Designing a minibinder against Csm2

The target was the CRISPR system Cms protein Csm2 from Lachnospiraceae.

Target sequence: MGGNNNNFTNNRGKSNTEKKRTPIDLNKENYVEQAEKVIQSLIDENGRNKILTTSKIRKLLSMVSDMYTKAKRLKTNTLDSEWLTKIQYFKMHTIYEAGRESTVKKFVEEAQIIEQIDSIKADKDRLILFCHYMEALVAYRKFLGGRDE

Starting binder sequence: DDDDDEDDDDELLNILLYLLDMAGVISEDEAEDLDLDQAKALYRRAMANKGSPAYKIVEMIREFMKSPENAKQLKAHAREHRRERRARRAAAQ

Predicted complex (target, then binder):
């Protein structure tokens, strides 16, 4: 077993002290189901009344709405440098909000938001898919979760 | 020239404080105690060290703001951030 694609056993000396999550590979067919699973997992771990409220990420949701509206108008599938800057601003703001609120941090980690942002690269269709995923997460937070104040 | 741009100075202060907070140069508590000259001085210091993480964050935000729509969005975020900070201080007294 130690000889699979690592014929030399890699002993990095680090153990996993954090939860390991299966990477989420979003597509047009699965993003709603993935969003449901994420919110249910947050509820299972923390309780319906101990997960983020959507007001905690209102700025992020506003940026998602703006990106989606503008991305739909693009004639090509390649995002230019102005778009890449906009996505980096969103990523930075996501990290900032996660740093201020533990419920937001748990949401960002469970939904793998940073990884999904990074997966957009310069692809408009991936950006749109990310925007749909974010909307699905909000929908399931409201549907499955407790008070959303 | 008669400089009645007090609202412009207040808006610039909001933007600078938000940038500095996002870049990790200041905390939220520090932001309420800074005036425009102090915020500008911190901004200049962050920009002088081109290799720093703070410089990279500030430069990314400056590039973001070159678009008028993006600048409007950032200004709204900075105003909201100030309101949230002040509400927390009022609740804590």
């Amino acid at each position: 077993m130690g000889g699979n694609n690592n014929n030399f056993t890699n002993n990095r000396g680090k153990s996993n002290t954090e939860k390991k999550r299966t990477p989420i590979d979003l597509n047009k067919e699965n993003y709603v189901e993935q969003a449901e699973k994420v919110i249910q997992s947050l509820i299972d771990e923390n309780g319906r009344n101990k997960i983020l409220t959507t007001s905690k990420i209102r700025k992020l949701l506003s940026m998602v709405s703006d990106m989606y509206t503008k991305a739909k108008r693009l004639k090509t599938n390649t995002l230019d440098s102005e778009w890449l800057t906009k996505i980096q601003y969103f990523k930075m703001h996501t990290i900032y909000e996660a740093g201020r609120e533990s419920t937001v941090k748990k949401f960002v980690e469970e939904a793998q938001i940073i990884e999904q942002i990074d997966s957009i690269k310069a692809d408009k269709d991936r950006l749109i898919l990310f925007c749909h995923y974010m909307e699905a997460l909000v929908a399931y937070r409201k549907f499955l979760g407790g008070r959303d104040e | 020239d008669d400089d009645d741009d007090e609202d412009d100075d207040d808006e610039l202060l909001n933007i600078l404080l938000y940038l500095l907070d996002m870049a990790g140069v200041i905390s939220e508590d520090e932001a309420e105690d800074l005036d425009l000259d102090q915020a500008k001085a911190l901004y200049r210091r962050a920009m002088a060290n081109k290799g720093s993480p703070a410089y990279k964050i500030v430069e990314m935000i400056r590039e973001f703001m070159k678009s008028p729509e993006n600048a409007k969005q950032l200004k709204a975020h900075a105003r909201e951030h100030r309101r949230e900070r002040r509400a927390r201080r009022a609740a804590a007294q």

All structures and binding outcomes were predicted by computation, and none was measured.

The first variant had lysine in place of Glu80, in binder helix 5. Predicted binding was greatly diminished. The glutamate had formed a salt bridge with target Arg58 and rested against Lys59. With lysine, no reliable pose emerged, probably because a positive side chain now faced a positive patch.

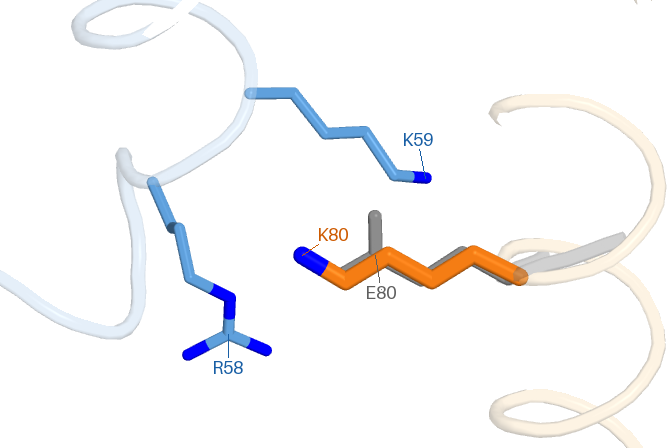
Lysine in place of Glu80, overlaid on the parent pose near Arg58 and Lys59, with the old side chain gray, the new one orange and target residues blue. Throughout, dashed lines are the polar contacts of just the one model drawn; a bond that most other predictions lack is treated as absent in the text.

Valine in place of Leu74, in helix 5, rendered the binder far more potent in prediction, and this variant became the parent sequence. Both side chains packed on target Tyr89, but the shorter valine may have let neighboring residues settle differently. Binder Tyr18 gained a hydrogen bond to Tyr89, although the contacts of Ile57 with target Met92 and Glu80 with target Arg58 dropped out of this model.

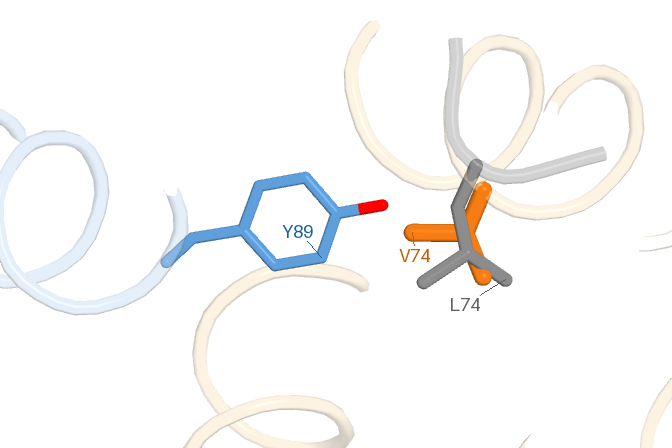
Valine in place of Leu74, with target Tyr89.

The binder with alanine in place of Arg45 and lysine in place of Arg88 was predicted to outbind the parent sequence, and both mutations were kept. Position 45, in helix 3, made no lasting target contact either way. Arg88, in helix 5, had lain near target Arg100, whereas lysine had no steady partner. Relief of repulsion was plausible, but neither mutation was tested alone.

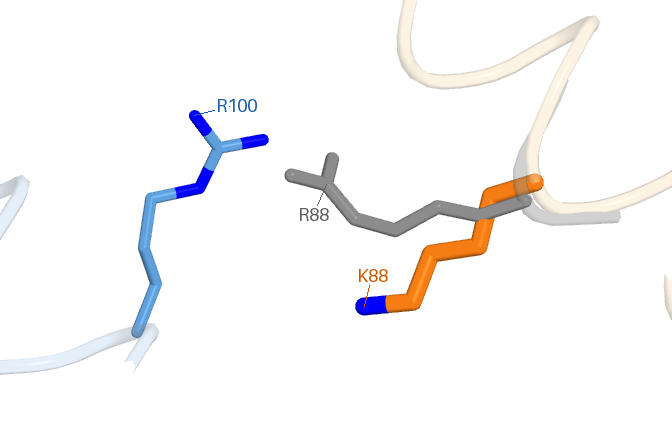
Lysine in place of Arg88, with target Arg100.

Next, aspartate in place of Glu80 was examined. Modelled binding was essentially unaffected, and the parent sequence stayed. The shorter acid lost the salt bridge to target Arg58, present again in the parent, but still packed on Lys59. Negative charge here seemed to matter more than that particular bridge.

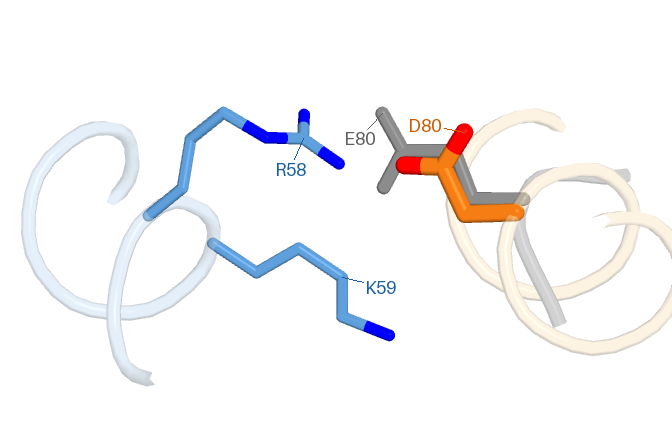
Aspartate in place of Glu80, with target Arg58 and Lys59.

Arginine in place of Asp21, glutamine in place of Glu80 and lysine in place of Glu84 rendered the binder far less potent in prediction. Arg21, in helix 1, kept a hydrogen bond to target Tyr96 but lost the packing. Gln80 gave up the bridge to target Arg58 and only grazed Lys59. Glu84 had bridged target Lys59 and Arg100, whereas lysine set a positive charge beside Arg100. Together, the mutations probably spoiled the charge match with this basic surface.

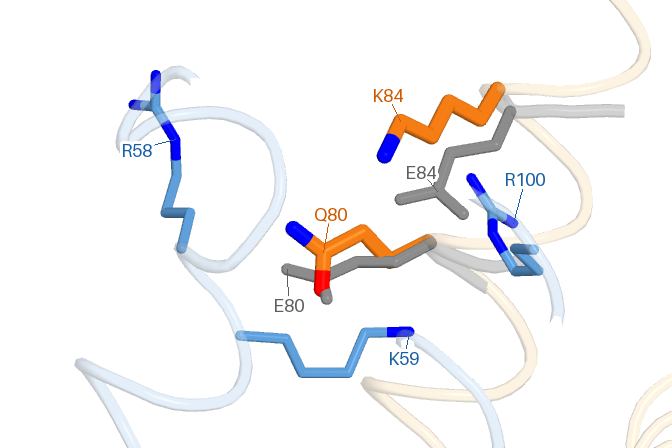
Lysine in place of Glu84 and glutamine in place of Glu80, with target Arg58, Lys59 and Arg100.

The binder with glutamate in place of Ile61, tyrosine in place of Glu63 and threonine in place of Glu80 was predicted to underperform the parent sequence by a wide margin. Ile61, in helix 4, had packed on target Tyr89 and Met92. Glutamate hydrogen-bonded to Tyr89 and His93 but left Met92, and the cost of burying a charge may have outweighed those bonds. Tyr63 lost touch with target Thr85, and Thr80 with Arg58 and Lys59, so the cause could not be isolated.

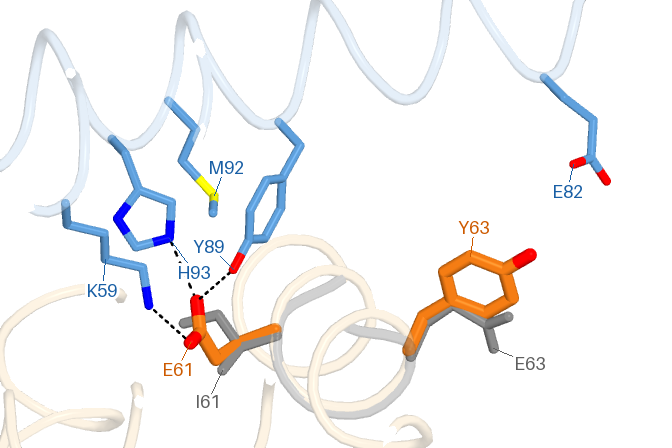
Glutamate in place of Ile61 and tyrosine in place of Glu63, with the old binder overlaid on the new pose near target Tyr89, Met92 and His93.

Glutamine in place of Met60, lysine in place of Ser67 and phenylalanine in place of Val74 were examined together. Computed binding was sharply diminished. Met60, in helix 4, had packed on target Gln88 and Met92, but the polar glutamine merely brushed Met92. Lys67, in a loop, gained a salt bridge to target Glu82. Phe74 still packed on target Tyr89, yet binder Tyr18 and His77 lost their hydrogen bonds to that ring, perhaps through crowding.

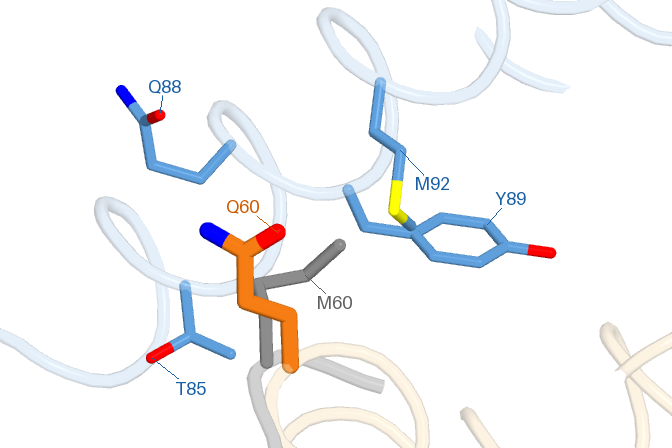
Glutamine in place of Met60, with target Thr85, Gln88, Tyr89 and Met92.

Aspartate in place of Glu28, in helix 2, rendered the binder less potent in prediction. Both acids formed a salt bridge with target Arg100, so the contacts did not explain the decline.

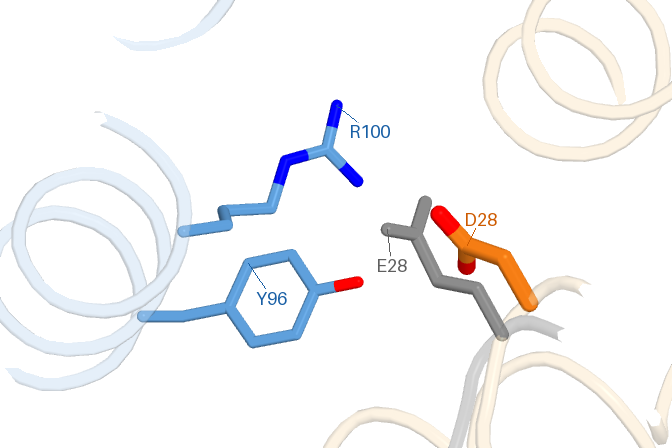
Aspartate in place of Glu28, with target Tyr96 and Arg100.

The binder with asparagine in place of Tyr18 and lysine in place of Asn70 fell far short of the parent sequence in predicted binding. No dependable pose was found. Tyr18, in helix 1, had hydrogen-bonded to target Tyr89 and His93 and packed on the latter, a reach that asparagine would probably lack. Asn70, in helix 5, had hydrogen-bonded to target Lys86, which another lysine might repel.

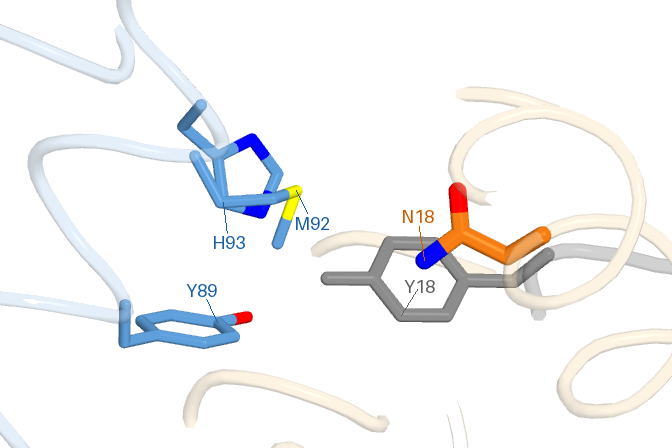
Asparagine in place of Tyr18, overlaid on the parent pose near target Tyr89, Met92 and His93.

Glycine in place of Glu63 and glutamate in place of Asn70 were examined next. Predicted binding was diminished. Glu70 turned the hydrogen bond with target Lys86 into a salt bridge, but Gly63 lost the packing on target Thr85. Glycine also tends to destabilize helices, which may have offset any benefit from the bridge.

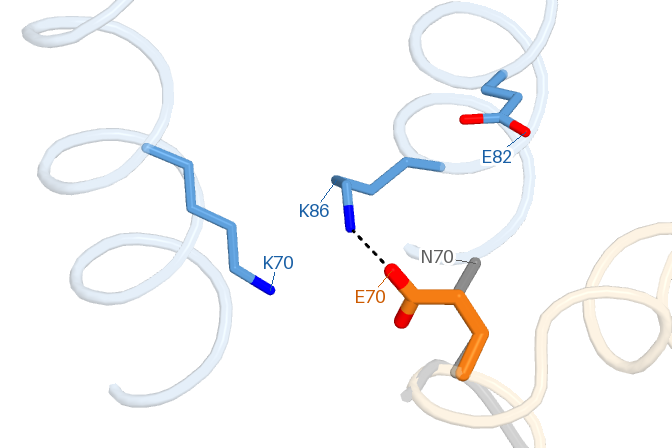
Glutamate in place of Asn70, with target Lys70, Glu82 and Lys86.

Threonine in place of Glu28, arginine in place of Glu69 and glutamine in place of Asn70 rendered the binder much less potent in the model. Thr28 lost the salt bridge to target Arg100. Glu69, in helix 5, had bridged target Lys70 despite lying near Asp66, whereas arginine faced Lys70 with a like charge. Gln70 only skimmed target Glu82 and Lys86. The lost charge pairing was a likely contributor.

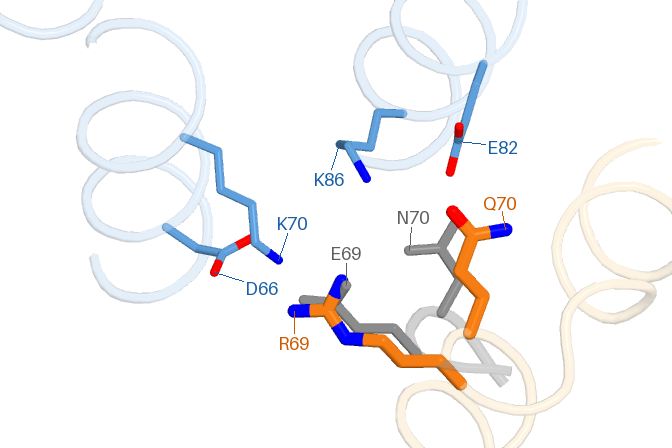
Arginine in place of Glu69 and glutamine in place of Asn70, with target Asp66, Lys70, Glu82 and Lys86.

The binder with aspartate in place of Glu28, tyrosine in place of Phe64 and alanine in place of His81 was predicted to outbind the parent sequence, and it became the new parent. Asp28 now packed on target Arg100 as well as bridging it. Tyr64, in helix 4, kept the phenylalanine's contacts with target Thr85, Lys86 and Tyr89. Ala81, in helix 5, still touched target Tyr96 and added a backbone hydrogen bond to Arg100, perhaps because its small size allowed a closer approach. Binder Asp21 and Asn70 lost their hydrogen bonds. Since Asp28 alone had been unfavorable, the gain presumably depended on one or both accompanying mutations.

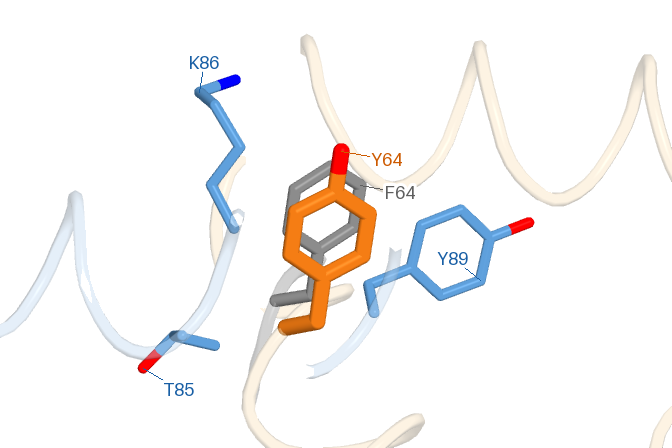
Tyrosine in place of Phe64, with target Thr85, Lys86 and Tyr89.

Tyrosine in place of Glu69, alanine in place of Glu80 and leucine in place of Ala81 were then examined. Expected binding was greatly diminished. Tyr69 traded the salt bridge to target Lys70 for packing and hydrogen bonds to Lys70 and Asp66. Ala80 lost the bridge to target Arg58, and Leu81 kept its contact with target Tyr96 but lost the backbone bond to Arg100. Lost negative charge and added bulk could each have contributed.

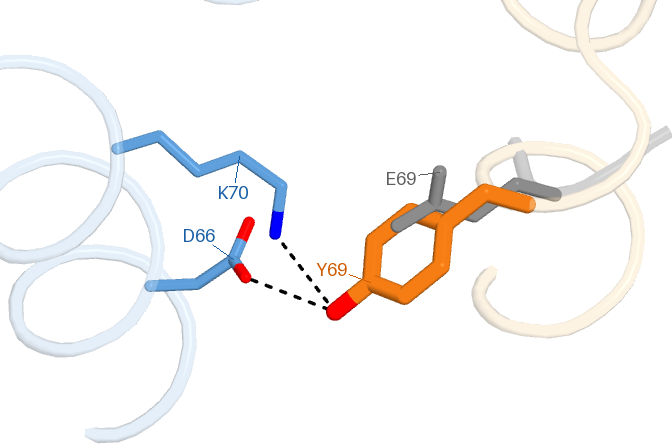
Tyrosine in place of Glu69, with target Asp66 and Lys70.

Glutamine in place of Asp21, aspartate in place of Asn49 and leucine in place of His77 rendered the binder far less potent in prediction. Gln21 still packed on target Tyr96, and loop position 49 still had no steady target contact. His77, in helix 5, had touched target Lys59, Met63, Tyr89 and His93. Leucine lost Met63 and could not retain the hydrogen bond to Tyr89, making it the likeliest, though unproven, cause.

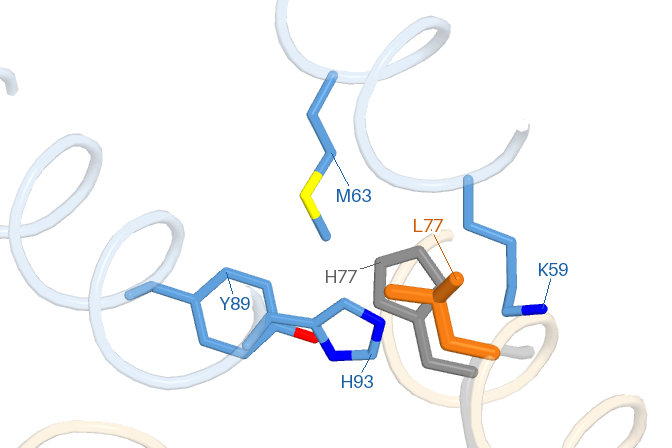
Leucine in place of His77, with target Lys59, Met63, Tyr89 and His93.

The binder with valine in place of Ile57, in helix 4, roughly matched the parent sequence in predicted binding and was not adopted. Both residues packed on target Met92, so the extra methyl group of isoleucine appeared dispensable.

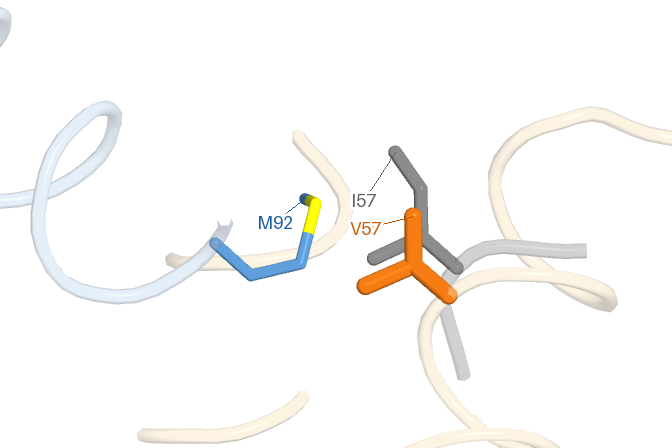
Valine in place of Ile57, with target Met92.

Phenylalanine in place of Tyr18, phenylalanine in place of Asn70 and leucine in place of Val74 were examined together. Predicted binding was severely diminished, and no trustworthy pose emerged. Phe18 lacked the hydroxyl that had bonded to target Tyr89 and His93, and Leu74 reversed the earlier favorable mutation beside Tyr89. Asn70 had only grazed target Lys86, so the effect of a ring there was unclear.

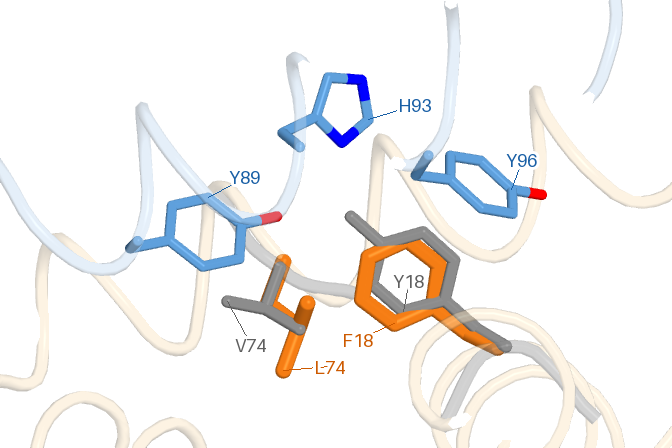
Phenylalanine in place of Tyr18 and leucine in place of Val74, overlaid on the parent pose near target Tyr89, His93 and Tyr96.

The best design carried Asp28, Ala45, Tyr64, Val74, Ala81 and Lys88. It was predicted to bind far better than the starting binder, with a confidently modelled interface.

Final binder sequence: DDDDDEDDDDELLNILLYLLDMAGVISDDEAEDLDLDQAKALYRAAMANKGSPAYKIVEMIREYMKSPENAKQVKAHAREARRERRAKRAAAQ

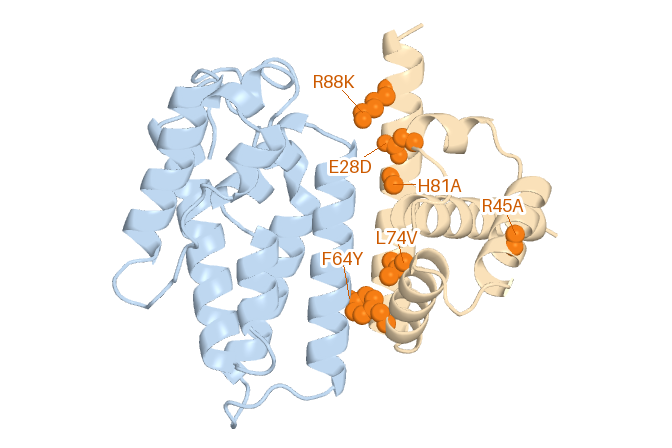
The final complex, with the target pale blue, the binder pale orange and side chains that differ from the start as orange spheres.

Overall, the predictions favored close packing around target Tyr89, Met92, His93 and Tyr96. Binder Met22, Met60, Ile61 and isoleucine or valine at 57 supplied nonpolar contacts, with an aromatic ring at 64. Tyr18 and His77 combined packing with hydrogen bonds. Valine was preferred to leucine at 74, and a small residue appeared to suit 81.

Around this core, the predictions favored acids at binder positions 28 and 84 for target Arg100, at 80 for Arg58 and Lys59, and at 69 for Lys70. They argued against neutralizing or reversing those charges, placing polar residues at 60 or 61, enlarging 74 or 81, and removing the hydrogen-bonding groups at 18 and 77, although most of these warnings came from combined mutations.